# Tuning a minibinder against a Streptomyces condensation domain-containing protein

The binder covers a largely hydrophobic surface where a helix, a proline-containing loop and an exposed β-strand edge meet. This surface belongs to a condensation domain-containing protein from Streptomyces bicolor, and the sequence used may represent just one domain.

Target sequence: MRALGEHAATGEFAQWAVVAAPPGLELEVLATGLGAVLDTHAVLRARVGQEATLVVGESGPAAGTLVTRVDAAGGDLDEAAGRAARAAVRRLDPSAGVMVRAVWVDAGPDRVGRLVLVAHHLVVDGVSWRILLP

Starting minibinder, 74 residues: DNEELDALKAYYEELKEKEDGKFSPAEIVILIIQIVLLAMFTDDEEVFEELEELYEELMEENGLERYAEFGYSN

Structure prediction before any mutation:
């Protein structure tokens, strides 16, 4: 048995990352940025069809529906980011083509916040990327 | 030998040479999203290390805290 258990372990449905977010990041800016990435990488707009196949259509969910702001000013950023990541993973919907979500954990205008990015495991494997040019 | 990493580095260098020398908020977000997603997808340790270096440079040049955690959820 090769190391399939480590990477194909049951119960893993998504990967996530939490990184620093610029203070005063706006939800519109996040949606624009995510939208540009989705426009470039069609597999991120894929949906799961019958027999667990990936189906890539001409369109997917609007990027504005894939981003969320969480108000964490005056709170614990690590706890807020953890809750946001878990909630975002639960809101992935492969059948509807919701394969990626982003959450801006807003720490207020004077603090660096968090950006939470979640991606369904199916789009992580075998993804071919092209770099977005503005 | 990673085409996606090479393209990302080229895009980053192009942005650094813009007229005003500043990254717009959207450009920073696009770069962050691409760096992070490529880091999630790669199983090549050299590629991952180069992405970490690129992330750290992006954060430092824009005066942002260097913070990154990765994980799996079930």
């Amino acid at each position: 048995m090769r190391a399939l258990g480590e990477h194909a372990a049951t119960g893993e449905f998504a990967q996530w990352a939490v990184v620093a977010a610029p203070p005063g990041l706006e939800l519109e800016v996040l949606a624009t940025g995510l939208g540009a990435v989705l426009d470039t990488h069609a597999v991120l707009r894929a949906r799961v069809g019958q027999e667990a196949t990936l189906v890539v259509g001409e369109s997917g969910p609007a990027a504005g529906t894939l981003v969320t702001r969480v108000d964490a000013a005056g709170g614990d950023l690590d706890e807020a980011a953890g809750r946001a990541a878990r909630a975002a993973v639960r809101r992935l919907d492969p059948s509807a083509g919701v394969m990626v979500r982003a959450v801006w954990v807003d720490a207020g205008p004077d603090r660096v916040g968090r950006l939470v990015l979640v991606a369904h495991h199916l789009v992580v494997d075998g993804v071919s990327w092209r770099i977005l040019l503005p | 030998d990673n085409e996606e990493l090479d393209a990302l580095k080229a895009y980053y260098e192009e942005l650094k040479e813009k007229e005003d020398g500043k990254f717009s908020p959207a450009e920073i977000v696009i770069l962050i999203i691409q760096i992070v997603l490529l880091a999630m997808f790669t199983d090549d340790e050299e590629v991952f290390e180069e992405l970490e270096e690129l992330y750290e440079e992006l954060m430092e040049e824009n005066g942002l805290e260097r913070y990154a955690e990765f994980g799996y959820s079930n």

All structures and binding outcomes here are computational estimates, and none has been measured.

The binder's second helix lays Val29, Ile30 and Ile33 against the target helix spanning Leu30 to Val37, while binder Met40 and Phe41 reach toward target Gln15 and Trp129, respectively. The binder's C-terminal strand, Tyr67 to Ser73, pairs through backbone hydrogen bonds with target residues Ala14 to Ala20. Each trial mutates the parent, meaning the best design so far, and is compared with it.

## Trial 1: M40H and Y72K

Together, M40H and Y72K are predicted to weaken binding. Binder Met40 lies against target Gln15, Trp16, Ala17 and Leu117, whereas histidine keeps only Gln15, to which it hydrogen-bonds. On the binder strand, Lys72 still touches target Gln15 but loses the tyrosine's hydrogen bonds to Gln15 and Trp16. Either loss could matter, and the starting design remains the parent.

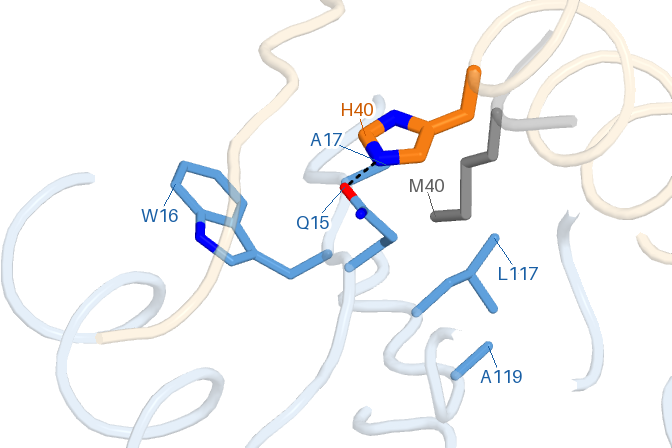
M40H near target Gln15, Trp16, Ala17 and Leu117, with the old side chain gray, the new one orange and target residues blue. These views use one predicted model apiece and draw its polar contacts as dashes; the discussion ignores those that don't recur across predictions.

## Trial 2: M40N

With M40N alone, computed binding goes down. Asparagine hydrogen-bonds to target Gln15 and Trp129 and touches Val124, but leaves Trp16, Ala17 and Leu117. The pose shifts, and binder Ser73 loses target Val89. The new polar bonds probably cannot repay the loss of methionine's nonpolar packing, and Met40 stays.

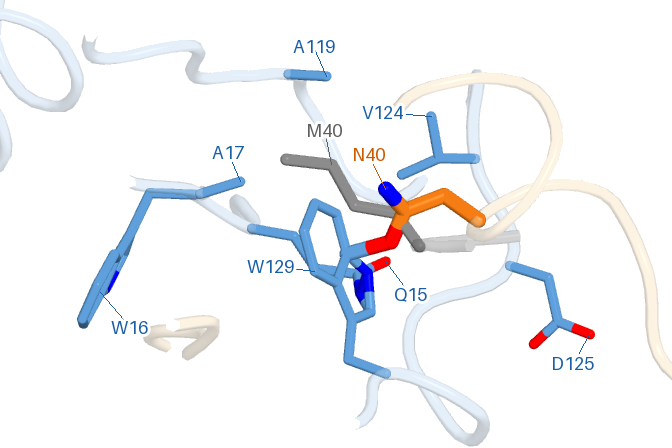
M40N among target Gln15, Trp16, Val124 and Trp129.

## Trial 3: E4D and A68V

E4D with A68V leaves predicted binding about the same. In the binder's first helix, the shorter Asp4 gives up the glutamate's contact with target Trp129. On the strand, Val68 rests on target Val19, which alanine only grazed. The effects may be small or may cancel, and neither mutation is kept.

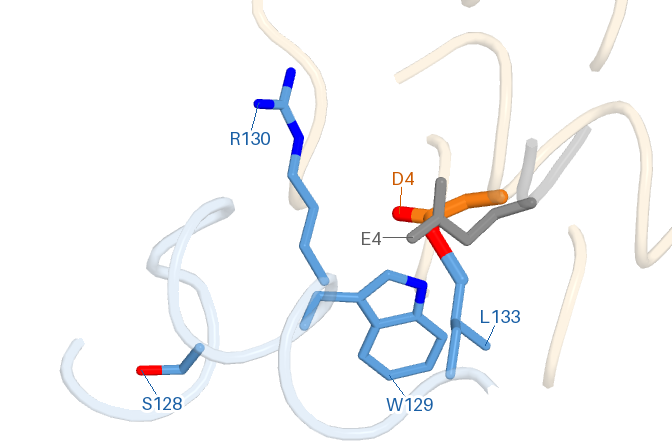
E4D with target Ser128, Trp129 and Arg130.

## Trial 4: L64I

L64I is predicted to strengthen binding. In the loop before the binder's strand, leucine touches target Pro22, while isoleucine covers Pro23 as well. Binder Ile28 and Ile32 also settle against target Pro22, and binder Tyr72 reaches target Arg2. Branching closer to the backbone may fit the proline rings better. This design becomes the parent.

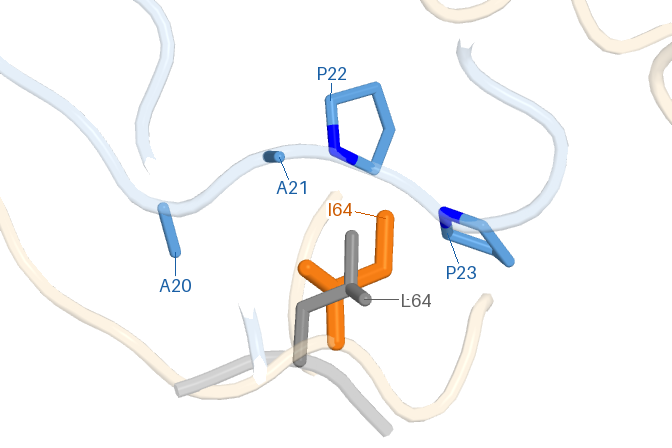
L64I beside target Ala21, Pro22 and Pro23.

## Trial 5: F70P

Computed binding falls with F70P. Phe70, in the middle of the binder's strand, lies against target Ala17, which proline hardly reaches. Binder Glu69 also loses target Trp16, and binder Tyr72 loses target Arg2. Proline removes the aromatic surface and restricts the backbone, which probably suits a paired strand poorly. The parent keeps Phe70.

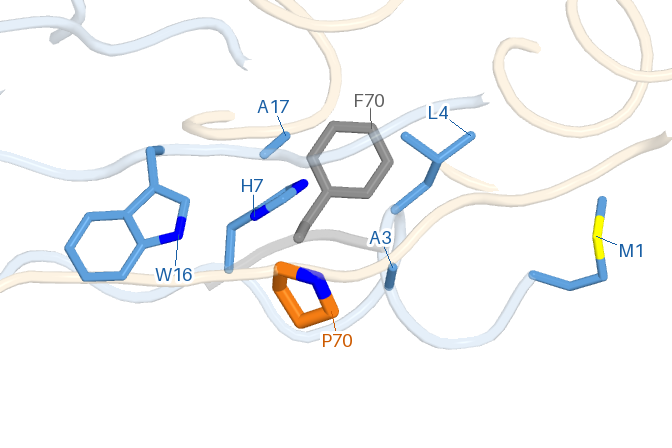
F70P near target Trp16 and Ala17.

## Trial 6: A26L and F41A

When A26L and F41A are combined, computed binding goes up. Early in the binder's second helix, Leu26 sits against target Val29 and Thr32, which alanine only skimmed. At the far end, Phe41 touched target Leu44, Val123 and Val124. Ala41 instead meets target Val124 and Trp129 and forms a backbone hydrogen bond with Gly126.

Binder Leu37 now reaches target Leu44, and binder Met40 reaches target Val124, suggesting that removing the ring lets its neighbours settle in. Neither mutation is tested alone, so the gain belongs to the pair. Both carry forward.

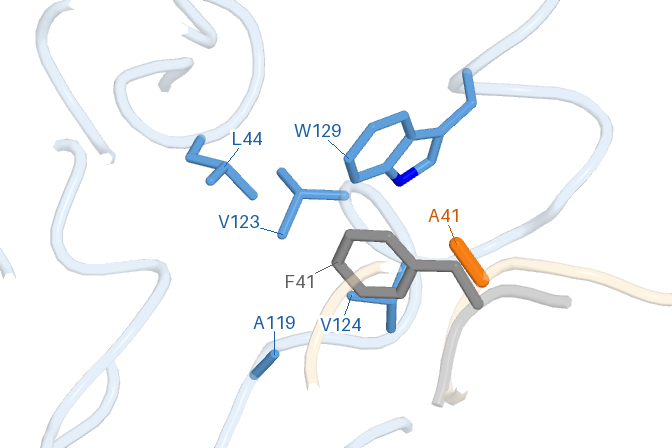
F41A among target Leu44, Val123, Val124 and Trp129.

## Trial 7: Y72S

Y72S makes little difference to predicted binding. Serine keeps the tyrosine's contact with target Gln15, so the ring appears dispensable at this point on the binder's strand. The parent is unchanged.

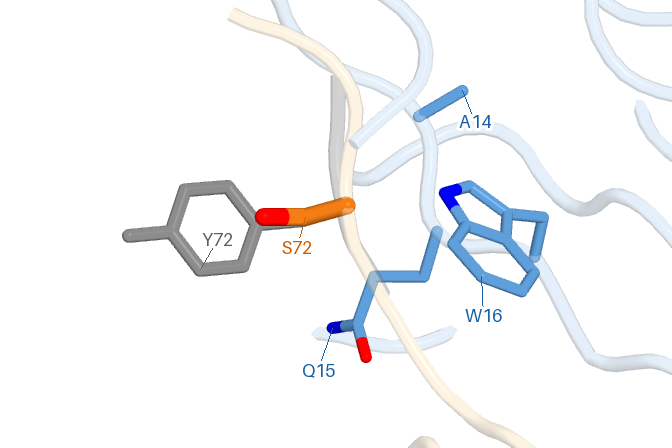
Y72S beside target Ala14, Gln15 and Trp16.

## Trial 8: M40F

Computed binding holds steady with M40F. Phenylalanine preserves the backbone hydrogen bond to target Gln15 and the contacts with Gln15, Trp16, Ala17 and Val124, while exchanging Leu117 for Ala119. Set beside the asparagine result, this suggests that the site needs nonpolar bulk but accepts different shapes. Met40 remains.

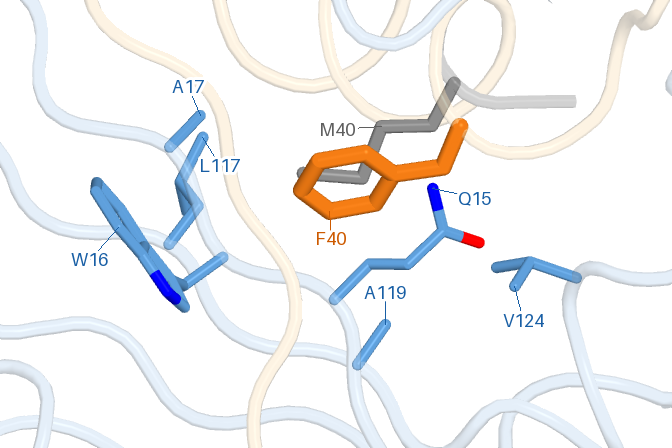
M40F among target Gln15, Trp16, Leu117, Ala119 and Val124.

## Trial 9: E69L

E69L has no clear effect on predicted binding. Leucine adds a contact with target Trp16 and retains the backbone hydrogen bond to Val18. This binder strand position seems to contribute mainly through its backbone, and the mutation is dropped.

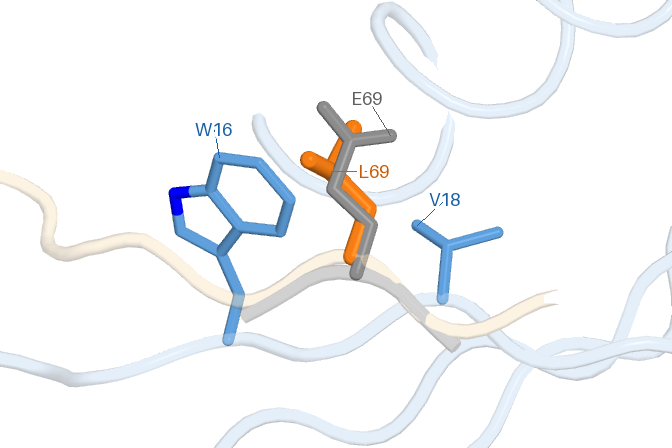
E69L next to target Trp16 and Val18.

## Trial 10: P25I, A68M and S73A

The combination of P25I, A68M and S73A is predicted to strengthen binding. At the start of the binder's second helix, Ile25 extends the proline's contact with target Gly24 to target Leu25. Binder Met68 lies against target Val19, which alanine scarcely reached. Binder Ala73 loses serine's hydrogen bond to the target Gly11 backbone, but pairs with the backbone of target Phe13 as well as Ala14 and still touches Val89.

Added nonpolar contact and fuller strand pairing may outweigh binder Met40's loss of target Leu117. No single mutation can be credited, and reaching target Val19 brought no net gain in trial 3. All three enter the parent.

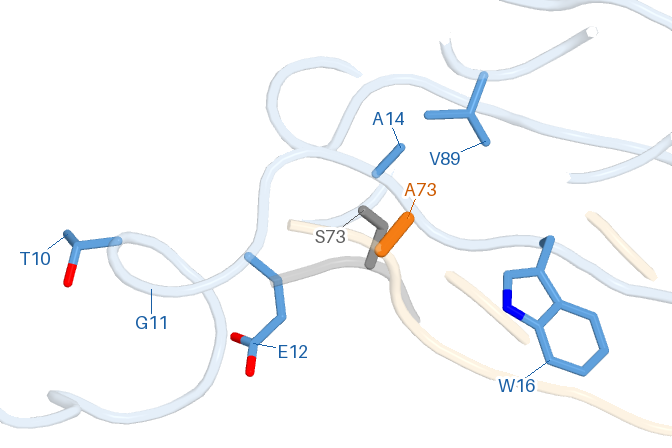
S73A near target Gly11, Ala14 and Val89.

## Trial 11: Q34K, M40F and D43E

Predicted binding stays level with Q34K, M40F and D43E. In the binder's second helix, Gln34 touches target Val37 and hydrogen-bonds to His41, while lysine only brushes them. Binder Phe40 gains target Ala119 but loses the backbone bond to Gln15, and binder loop residue 43 makes no lasting contact in either form. Gains and losses may offset each other, and the parent stands.

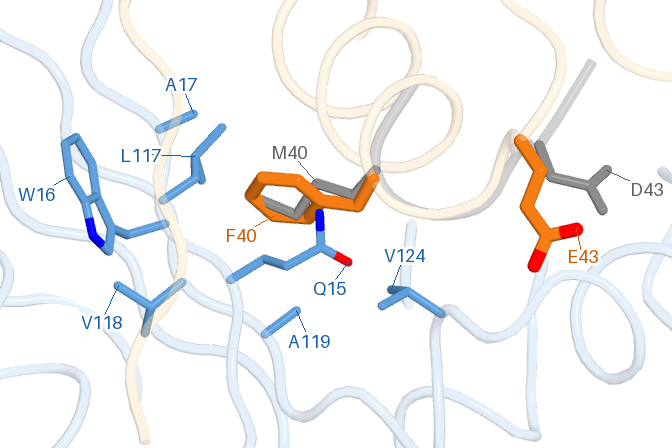
M40F and D43E, with target Gln15, Trp16, Ala119 and Val124.

## Trial 12: D1Y and Y72F

D1Y with Y72F is predicted to weaken binding sharply. At the binder's N-terminus, Asp1 has no stable partner, whereas Tyr1 lies against target Gly126 and Trp129. Binder Phe72 keeps target Gln15 and the backbone bond to Trp16 but loses Glu12. These modest contact changes do not explain so large a drop, and the cause cannot be assigned to either mutation. Both are discarded.

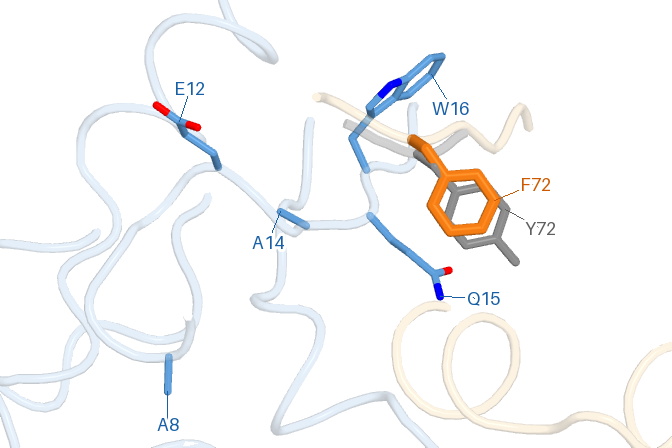
Y72F near target Glu12, Gln15 and Trp16.

## Trial 13: M40F and Y72S

Pairing M40F with Y72S leaves computed binding essentially unchanged. Binder Phe40 adds target Ala119 and loses the backbone bond to Gln15. Binder Ser72 lets go of target Gln15 but holds Glu12 and the backbone bond to Trp16. Elsewhere, binder Tyr55 gains a hydrogen bond to the target Ala20 backbone as binder Gln34 loses its bond to target His41. Neither mutation is adopted.

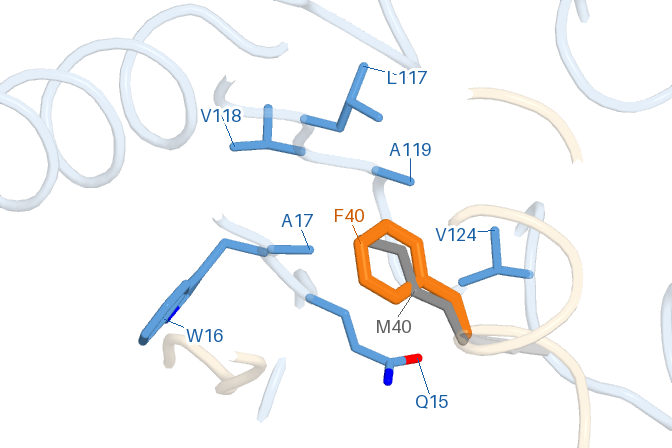
M40F with target Gln15, Ala17, Ala119 and Val124.

## Trial 14: E19S and M40F

E19S and M40F give about the same predicted binding as the parent. Position 19, in the binder's first helix, has no persistent target contact with either side chain. Binder Phe40 again trades the backbone bond to target Gln15 for contact with Ala119, and binder Val36 meets target Ala17. The exchange looks even, and the parent is retained.

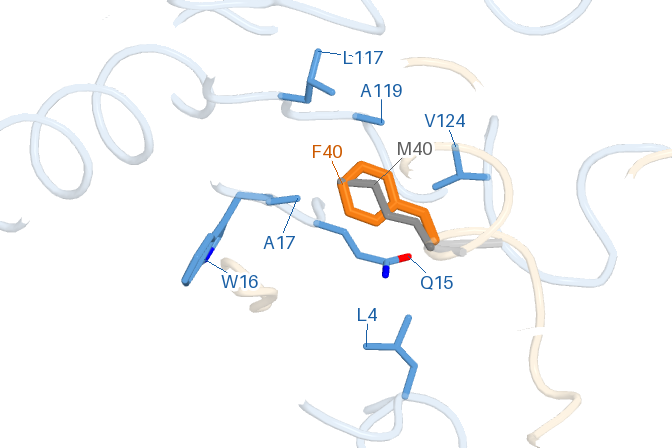
M40F near target Gln15, Trp16, Ala17 and Ala119.

## Trial 15: D43E and Y72S

Computed binding hardly moves with D43E and Y72S. The longer Glu43 brings the binder loop's negative charge close to target Asp125, a potentially repulsive pairing. Binder Ser72 loses target Glu12 and Gln15 but keeps its backbone bond to Trp16, again suggesting that the tyrosine's packing adds little. Neither is carried forward.

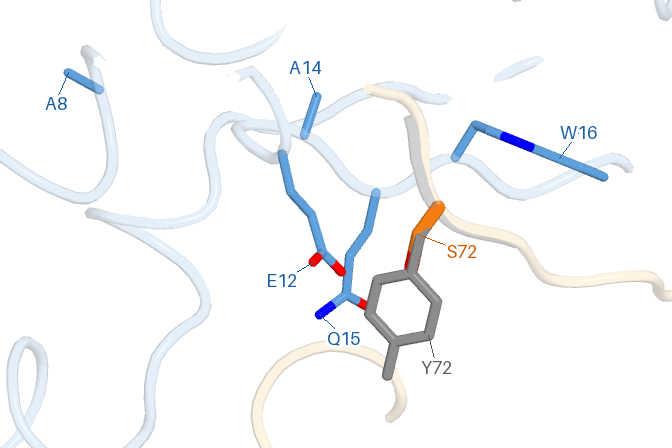
Y72S with target Glu12, Gln15 and Trp16.

## Trial 16: M40F, E52R and Y72S

Together, M40F, E52R and Y72S are predicted to be neutral for binding. Neither Glu52 nor Arg52, in the binder's third helix, steadily engages the target. Binder Phe40 gains target Ala119 at the expense of the Gln15 backbone bond, and binder Ser72 retains only its backbone bond to target Trp16. The parent stays in place.

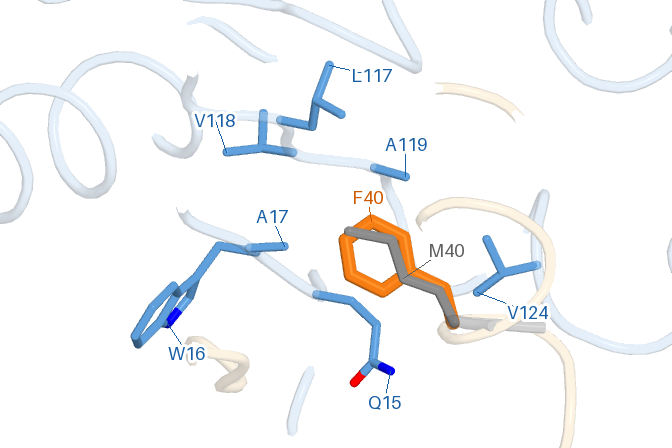
M40F beside target Trp16, Ala17, Ala119 and Val124.

## Trial 17: I32Y, L37F and F70I

With I32Y, L37F and F70I, computed binding goes down. On the binder's second helix, Tyr32 keeps target Pro22, adds Val19 and hydrogen-bonds to the Ala20 backbone. Binder Phe37 reaches beyond target Leu44 to Val100, Leu117 and Ala119. Binder Ile70 touches target Ala17 as phenylalanine did.

Despite these additions, binder Met40 loses its backbone bond to target Gln15. That bond also disappears in neutral trials, so the contacts do not readily explain the decline. Crowding by the new rings or a poorer fit at position 70 is possible. All three are dropped.

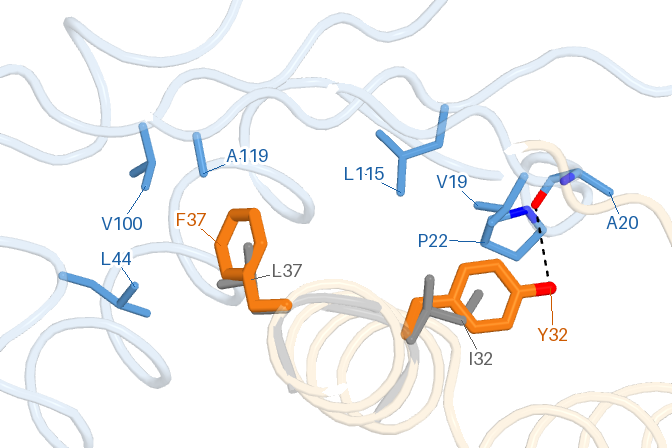
L37F and I32Y among target Val19, Ala20, Pro22, Leu44 and Val100.

## Trial 18: Q34K, M40F and Y72S

Q34K, M40F and Y72S produce no appreciable change in predicted binding. Binder Lys34 loses the hydrogen bond to target His41 and only grazes Val37, while binder Ser72 makes just glancing contact with the target strand. Binder Phe40 keeps the backbone bond to target Gln15 and adds Ala119. The rest of the interface apparently absorbs the losses, and the parent is kept.

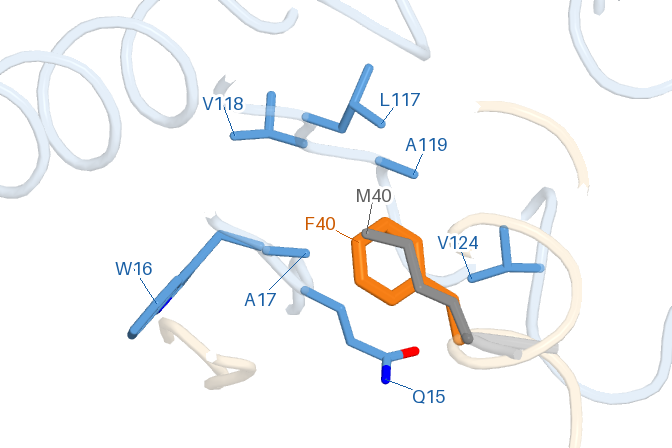
M40F surrounded by target Gln15, Trp16, Ala17, Ala119 and Val124.

## The design with P25I, A26L, F41A, L64I, A68M and S73A

The best design is the parent established in trial 10. Its predicted binding is far stronger than that of the starting design, and its interface is modelled with confidence.

Final sequence: DNEELDALKAYYEELKEKEDGKFSILEIVILIIQIVLLAMATDDEEVFEELEELYEELMEENGIERYMEFGYAN

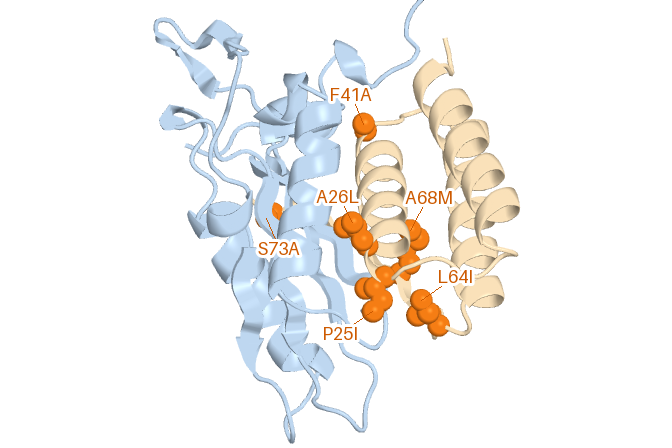
The final complex, with the target pale blue, the binder pale orange and side chains that differ from the start as orange spheres.

## What this target wants from a binder

The predictions favor a hydrophobic helix alongside a strand that pairs with the target's exposed edge. On the helix, aliphatic side chains at binder positions 25, 26, 29, 30 and 33 cover the target from Gly24 to Val37, while binder Val36 and Leu37 meet target Leu117 and Leu44. Binder Ile28, Ile32 and Ile64 gather around target Pro22, with Ile64 the only gain traced to a single mutation. Binder position 40 does best with a large nonpolar residue, methionine or phenylalanine. A small Ala41 is favored in combination with Leu26.

On the strand, binder positions 67, 69, 71 and 73 supply backbone hydrogen bonds, and Met68 and Ala73 are favored together with Ile25. Side chains here have some freedom, since leucine at 69 and serine at 72 are tolerated.

The predictions argue against asparagine at binder position 40 and proline at 70. They also disfavor M40H with Y72K, the combination of I32Y, L37F and F70I, and especially D1Y with Y72F. Extra contacts alone do not ensure stronger computed binding, which appears to depend on well-fitted nonpolar side chains and an undisturbed paired strand.